Design review of a minibinder against a Clostridia ACT domain-containing protein

The target, an ACT domain-containing protein from Clostridia: MLVKQISVFLENKSGHLAEATKTLGDNQIDIRSLYIAETTDYGILRMIVDKPDEAQAALAENGFTVSETDVIAIAVPDQPGTLDGALEVLSNGNISIEYLYAYVGRHSSDAIVIIRVETPQQALEKLEQSGIRVLSAKEVYGI

The starting design, a 78-residue minibinder: SKEIARLLREYAPIFERIAKRLLEERGYDASKYLFFAVYPSDSGVLSGAFIRRSKISNKELVEIAEEANREFLEELAS

Folding the sequences together gives this model.
């Protein structure tokens, strides 16, 4: 099952970031996961929120450039080589990974990886066929 | 792809240490958070990400994330 990620383009400074977070708070939308990708010319706030469709609508209504992206969340044993194995499944299926983020070293049993790919439905099928545990949006929001 | 995954695993503990400290300084239970390293191909800038399971305002979460990322990148550049 796919997870929705919200991306917000931040054309200038922290004022836009503060305004975006206020918009989400005013609409009772909680940020579950985030990171900030920054370039010389702009920043991108990427988030997983509890109400992604409402978040996109509220941010767009308040003048932000915002998009939704399907991403995949997987859980792999926190052992050497298991993440590499999951990535190999995708590579062998000719699935291009655009980016990923991984939790490492905190849990003794599982690492959680969020993966953005060009072909998310194809990637989901390959991962499930290989027995890799895919997390639902509900599971990601509840961890 | 394999090289990126390895780098993220090696650097995530550094981000985690910084982010955990910043959360704890503000009175939050860091065990309610998961921490990630991220290397977005479109920016090429390593950063850290959070997943949370405790009550914290969006504003404060983002402020901690910005500060943690700043310290993370400074430490990597040293």
């Amino acid at each position: 099952m796919l997870v929705k990620q919200i991306s917000v383009f931040l054309e200038n400074k922290s004022g836009h970031l503060a305004e975006a977070t206020k918009t989400l708070g005013d609409n009772q939308i909680d940020i579950r996961s985030l990171y900030i990708a920054e370039t010389t010319d702009y920043g991108i706030l990427r988030m997983i929120v509890d109400k992604p469709d409402e978040a996109q609508a509220a941010l767009a209504e308040n003048g932000f450039t915002v998009s939704e992206t399907d991403v995949i969340a997987i859980a792999v044993p926190d052992q050497p080589g298991t993440l590499d194995g999951a990535l190999e499944v995708l590579s062998n299926g000719n699935i291009s990974i655009e980016y990923l983020y991984a939790y490492v070293g905190r849990h003794s049993s599982d690492a959680i990886v969020i993966i953005r790919v060009e072909t998310p439905q194809q990637a989901l099928e390959k991962l499930e066929q290989s027995g890799i545990r895919v997390l639902s949006a509900k599971e990601v929001y509840g961890i | 792809s394999k090289e990126i995954a390895r780098l993220l695993r090696e650097y995530a503990p550094i981000f985690e240490r910084i982010a955990k400290r910043l959360l704890e300084e503000r009175g939050y239970d860091a065990s309610k958070y998961l921490f990630f390293a991220v290397y977005p191909s479109d920016s090429g800038v390593l950063s850290g990400a959070f997943i949370r399971r405790s009550k914290i305002s969006n504003k404060e979460l983002v402020e901690i994330a910005e500060e943690a990322n700043r310290e993370f990148l400074e430490e990597l550049a040293s």

The site spans target strands and their flanking helices. The binder's second strand pairs with the backbone of target Arg32 and Leu34, while its first lies against target Tyr35, Tyr101 and Tyr103. Its first helix reaches target Leu83, and its second covers target Leu17, Ile31 and Leu34. Every structure, gain, loss and tie described here is computed, not measured.

With phenylalanine 35 to tyrosine and arginine 52 to glutamate, the binder is predicted to bind worse than the start. Binder Phe35, on the first strand, only grazes the target, but Arg52, on the second, forms a salt bridge with target Asp30. Glutamate could repel that aspartate, though the variant has no reliable placement to confirm it.

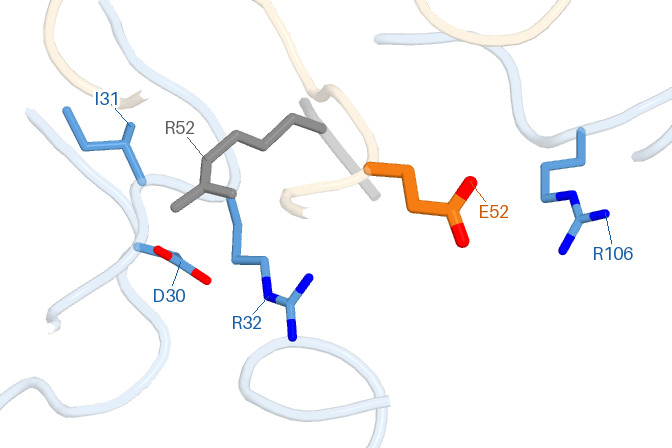
Arginine 52 to glutamate by target Asp30, Ile31 and Arg32, with the old side chain gray, the new orange and target residues blue. Each close-up shows one of several predicted models, with close polar atoms joined by dashes; the text counts only contacts that most of the models share.

On trying leucine 34 to serine and proline 40 to asparagine, modelled binding drops. Binder Leu34, on the first strand, rests against target Tyr103, His107 and Ile143, and loop residue Pro40 against target Tyr35. These polar replacements may suit those surfaces less well, but their new contacts are uncertain.

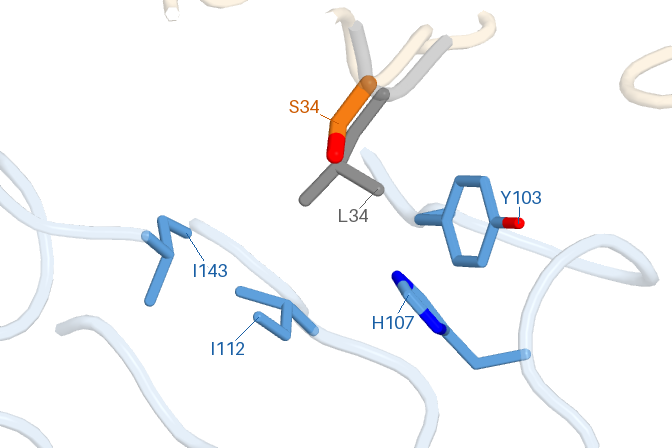
Leucine 34 to serine, overlaid on the earlier design's pose, with target Tyr103, His107 and Ile143.

Provided serine 41 to proline and arginine 70 to glutamate are present, the binder's hold is expected to tighten. Binder position 41 trades a hydrogen bond to the backbone of target Glu98 for packing against target Tyr99, and proline may also stiffen this loop. Position 70, on the second helix, has no lasting contact either way. Elsewhere, binder Lys2 meets target Asp84 and binder Arg9 forms a salt bridge with target Asp78. Both swaps enter the working design.

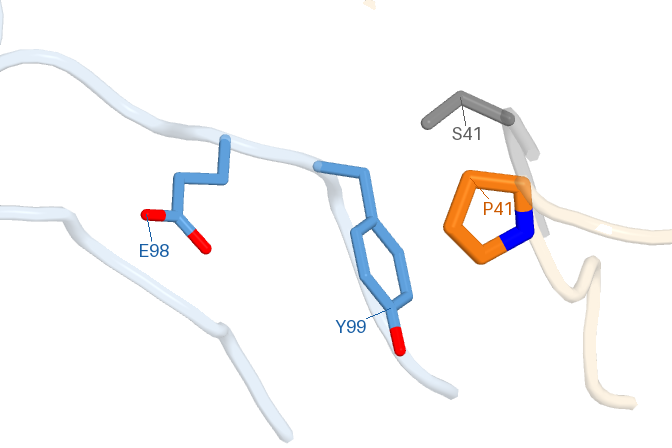
Serine 41 to proline beside target Glu98 and Tyr99.

The computed effect of serine 47 to aspartate with leucine 61 to phenylalanine is much weaker engagement. In the working design, Ser47 on the second strand hydrogen bonds to the backbone of target Ile36, and Leu61 on the second helix touches target Ile31 and Leu34. The variant cannot be placed with confidence, so the cause stays open.

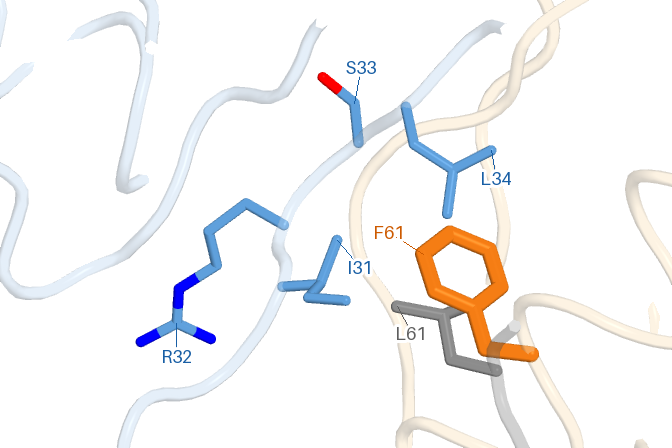
Leucine 61 to phenylalanine beside target Ile31 and Leu34.

The variant with proline 40 to asparagine and glutamate 66 to leucine is predicted to bind far less avidly than the working design. Binder Pro40 lies against target Tyr35 and Ala37, and binder Glu66, on the second helix, against target Ile36. Either fit may be disturbed, but no dependable complex emerges.

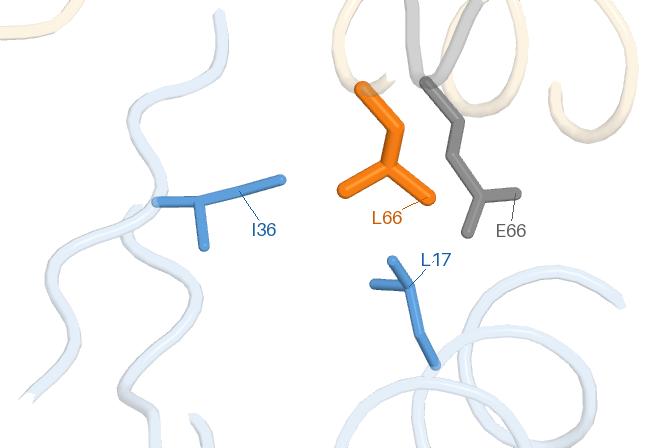
Glutamate 66 to leucine beside target Leu17 and Ile36.

If serine 47 to aspartate and arginine 52 to lysine are made, predicted binding is far worse. Binder Lys52 keeps the salt bridge to target Asp30 and the bonds to the target backbone, while binder Asp47 loses the hydrogen bond to target Ile36. Aspartate cannot donate that kind of bond and appears in two large losses, making it the likelier cause.

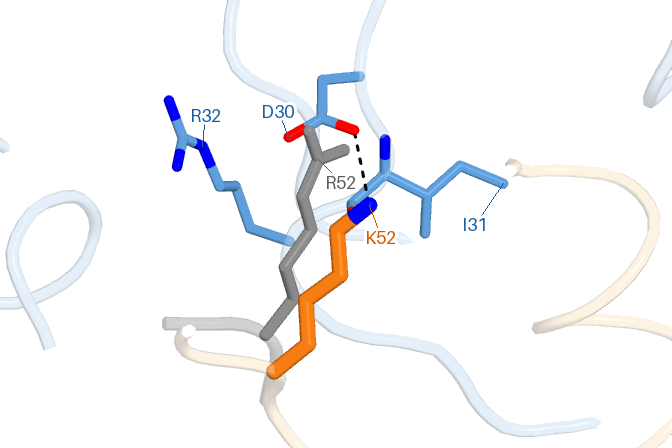
Arginine 52 to lysine beside target Asp30, Ile31 and Arg32.

With alanine 49 to glycine and arginine 52 to lysine, modelled binding rises sharply. Binder Lys52 holds target Asp30 and still lies along target Arg32, without the close approach of like charges that arginine brings. Binder Gly49, on the same strand, largely withdraws from target Tyr35, which binder Phe36 now touches. Less repulsion and more room for the tyrosine could both contribute. Both swaps join the working design.

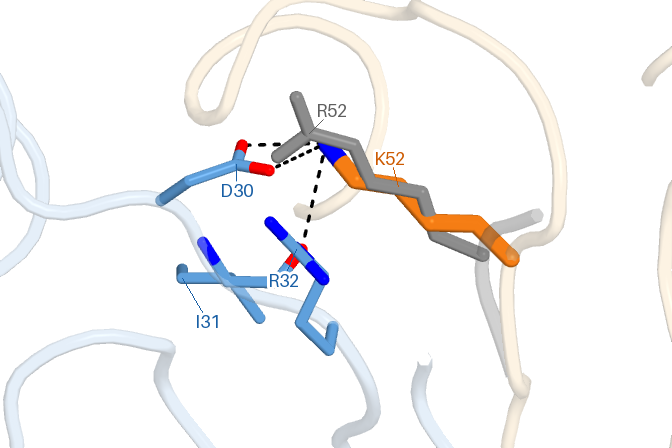
Arginine 52 to lysine with target Asp30, Ile31 and Arg32.

Given leucine 8 to aspartate and arginine 53 to asparagine, the hold is expected to loosen greatly. Binder loop position 53 loses its hydrogen bond to the backbone of target Val140. On the first helix, position 8 gives up a faint contact with target Leu100, and its neighbours let go of target Asp78, Leu83 and Asp84. An added acid may be unwelcome near those aspartates.

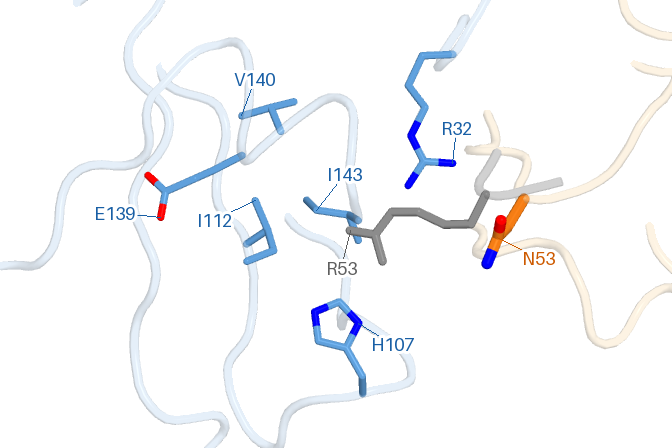
Arginine 53 to asparagine among target Arg32, Val140 and Ile143.

Glutamate 16 to aspartate with arginine 53 to lysine reduces computed engagement. Binder position 16, on the first helix, has no stable contact before or after, and binder Lys53 keeps the bond to target Val140. The contacts do not explain this loss.

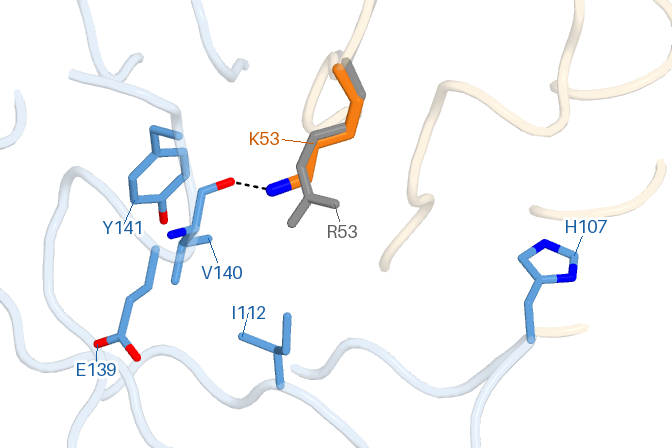
Arginine 53 to lysine near target Glu139, Val140 and Tyr141.

The variant carrying glutamate 16 to arginine and lysine 20 to tyrosine is expected to bind far less avidly. Neither first-helix position has a lasting contact beforehand. Binder Arg16 now brushes target Arg106, and binder Tyr20 rests on that residue and bonds to its backbone. The same helix loses target Asp78 and Asp84, suggesting that contact at one end costs contact at the other.

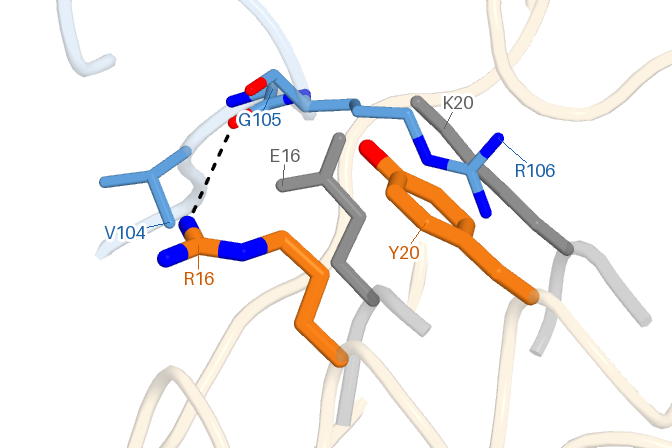
Lysine 20 to tyrosine and glutamate 16 to arginine by target Val104, Gly105 and Arg106.

If phenylalanine 36 to tryptophan and valine 62 to isoleucine are made, the binder is predicted to bind much worse. On the first strand, Trp36 leaves target Tyr35 for a patch including target Ser33, Tyr101 and Tyr103. On the second helix, Ile62 keeps target Leu17 and adds Ile31. Hydrogen bonds to target Ser33 and Val140 disappear, so the extra bulk may displace the binder's second strand.

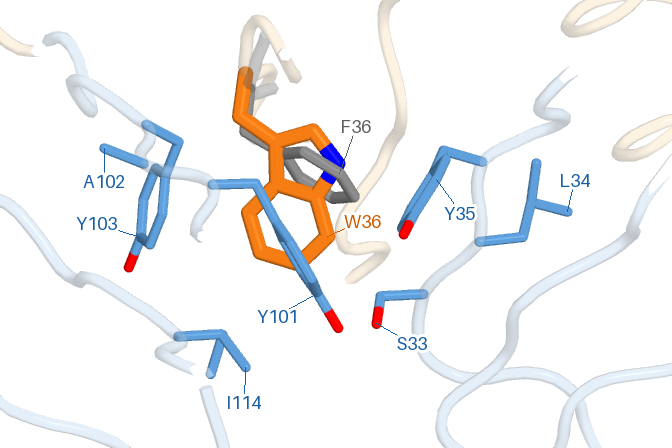
Phenylalanine 36 to tryptophan among target Ser33, Tyr35, Tyr101 and Tyr103.

On trying leucine 34 to alanine and proline 40 to serine, modelled binding holds steady. Binder Leu34 by now only skims target Ile112, and alanine touches target Tyr103 instead. Binder Ser40 gives up most of proline's contact with target Tyr35 and Ala37. Neither original side chain seems essential here, though the effects could offset each other. The working design is unchanged.

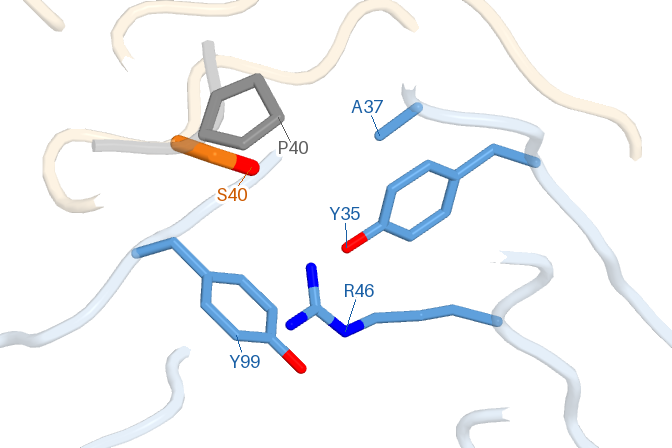
Proline 40 to serine near target Tyr35, Ala37, Arg46 and Tyr99.

With lysine 20 to phenylalanine and isoleucine 56 to leucine present, the predicted hold loosens greatly. Binder Phe20 gains contact with target Arg106, while binder loop position 56 loses a glancing one with target Asp30. As with tyrosine at position 20, the first helix releases target Asp78 and Asp84, which may outweigh a new backbone bond to target Val104.

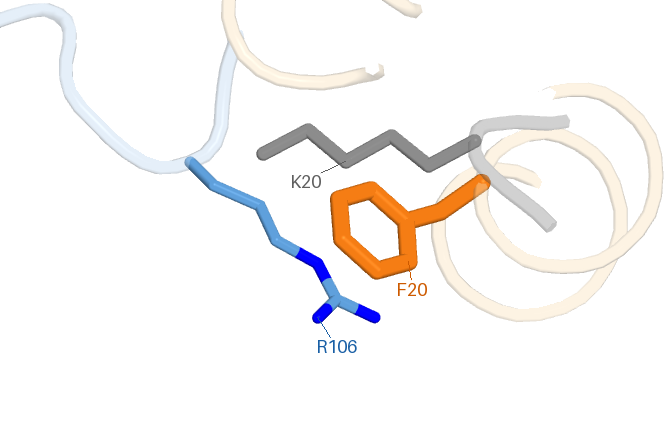
Lysine 20 to phenylalanine beside target Arg106.

The effect of leucine 8 to arginine with lysine 20 to leucine is a large fall in computed engagement. Where leucine only grazes target Leu100, binder Arg8 forms a salt bridge with target Asp78 and touches target Leu83 and Ala102. Binder Leu20 reaches target Arg106. However, binder Lys2, Ala5 and Arg9 lose their contacts with target Asp84, Leu83 and Asp78, so Arg8 appears mostly to take over its neighbours' partners.

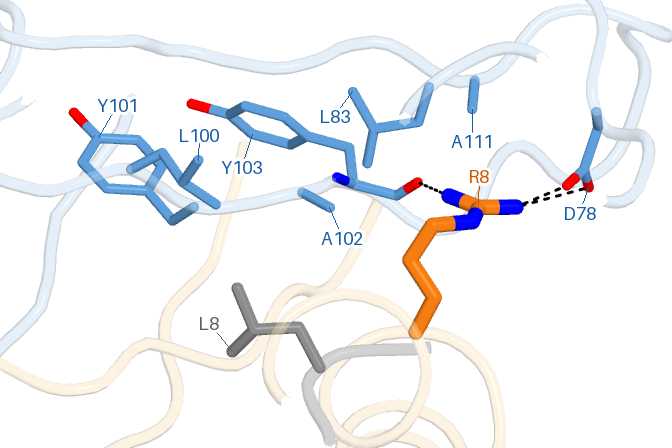
Leucine 8 to arginine among target Asp78, Leu83, Leu100 and Ala102.

The variant with phenylalanine 36 to leucine and phenylalanine 50 to leucine is predicted to bind much less avidly. Binder position 36 shifts from target Tyr35 to Tyr101 and Tyr103, and binder position 50 loses its backbone's hydrogen bonds to target Ser33 and Leu34. The rings may help hold the second strand in position for pairing.

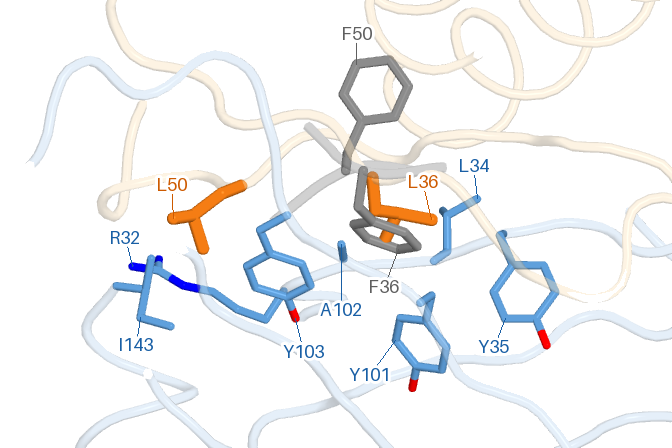
Phenylalanines 36 and 50 to leucine with target Arg32, Leu34, Tyr35, Tyr101 and Tyr103.

If alanine 5 to lysine and asparagine 58 to phenylalanine are made, expected binding is far worse. Binder position 5 loses target Leu83. On the second helix, Phe58 touches target Thr21, Leu24 and Ile31 but cannot make asparagine's hydrogen bonds to the backbone of target Ile29 and Ile31. The added nonpolar contact apparently fails to repay these losses.

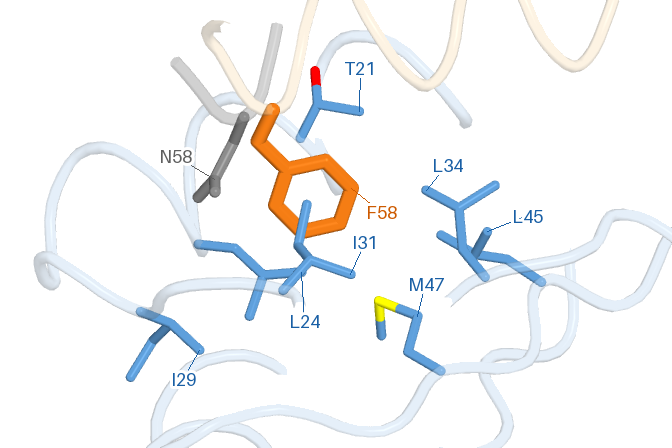
Asparagine 58 to phenylalanine among target Thr21, Leu24, Ile29 and Ile31.

With aspartate 42 to asparagine and valine 45 to isoleucine, modelled binding stays about level. In this binder loop, position 42 loses its salt bridge to target Arg46, while position 45 still only skims target Glu38. The bridge seems dispensable, and neither swap is carried forward.

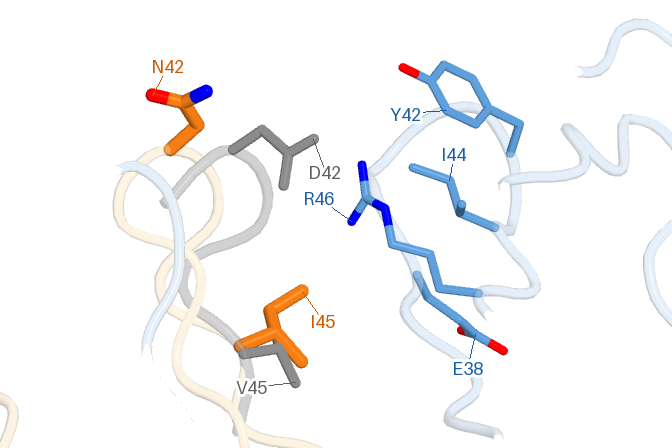
Aspartate 42 to asparagine and valine 45 to isoleucine near target Glu38 and Arg46.

Provided phenylalanine 50 to methionine and arginine 53 to glutamate are present, the hold is predicted to loosen sharply. Binder Met50 still pairs with target Leu34 but loses the bond to target Ser33. Binder Glu53 loses the bond to target Val140, plausibly because its side chain has no hydrogen to donate.

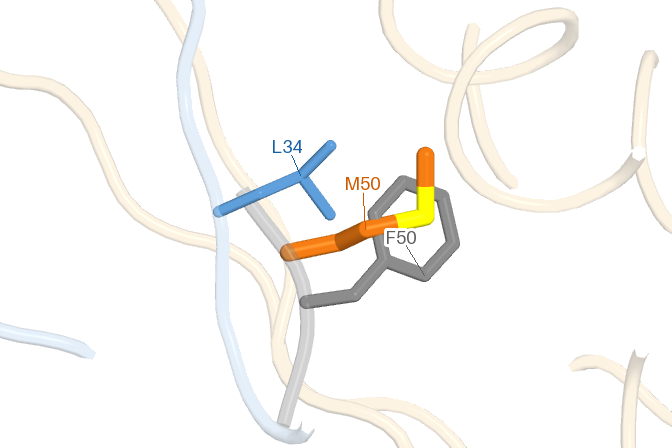
Phenylalanine 50 to methionine beside target Leu34.

Arginine 53 to tyrosine with leucine 61 to phenylalanine improves computed engagement. Binder Tyr53 keeps the hydrogen bond to the backbone of target Val140 and adds packing against it. Binder Phe61 covers target Ile31 and Leu34 as leucine does, with a larger nonpolar surface. The credit cannot be divided, but the result further implicates binder Asp47 in the earlier loss involving Phe61. Both swaps are kept.

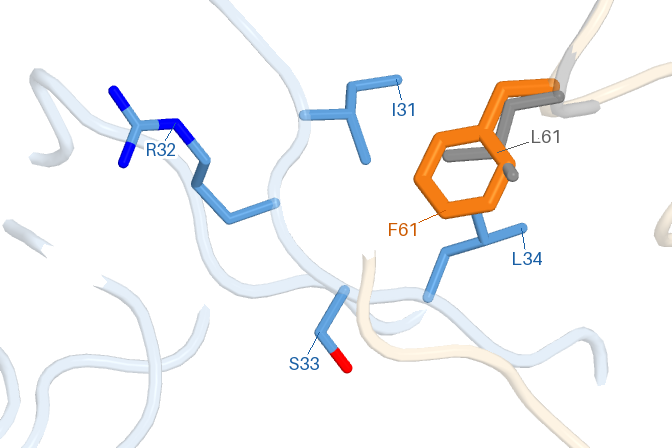
Leucine 61 to phenylalanine with target Ile31, Arg32, Ser33 and Leu34.

This is the best design overall, with a confidently modelled interface and far better predicted binding than the start. It carries Pro41, Gly49, Lys52, Tyr53, Phe61 and Glu70: SKEIARLLREYAPIFERIAKRLLEERGYDASKYLFFAVYPPDSGVLSGGFIKYSKISNKEFVEIAEEANEEFLEELAS

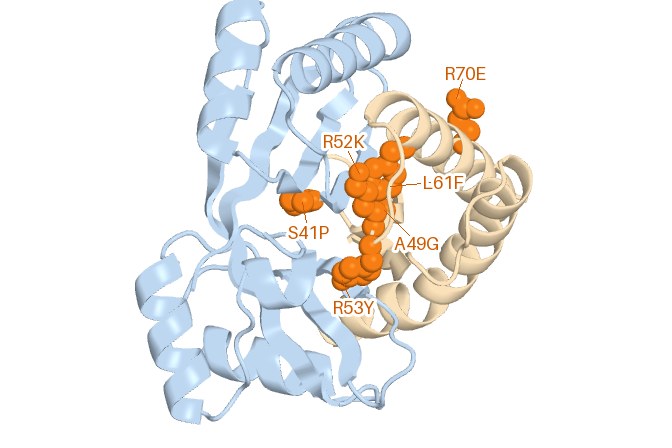
The final complex, with the target pale blue, the binder pale orange and side chains that differ from the start as orange spheres.

The predictions favor a binder whose second strand stays paired with target Arg32 through Leu34, though paired swaps make each single-position preference an inference. On the binder, that means phenylalanine at 50, lysine at 52 facing target Asp30, and glycine at 49 with phenylalanine at 36 around target Tyr35. Binder positions 47, 53 and 58 suit hydrogen bond donors that can reach the target backbone, with tyrosine at 53 supplying packing too. Nonpolar side chains at binder 61, 62 and 65 cover target Leu17, Ile31 and Leu34, and proline at binder 41 fits against target Tyr99.

The predictions disfavor acids at binder 8, 47, 52 and 53, tryptophan or leucine at 36, and aromatic or leucine side chains at 20. They also favor keeping binder Lys2 and Ala5 against target Asp84 and Leu83. Extra contacts are a poor guide by themselves, since they repeatedly accompany weaker predicted binding when the first helix or the paired strand loses its existing partners.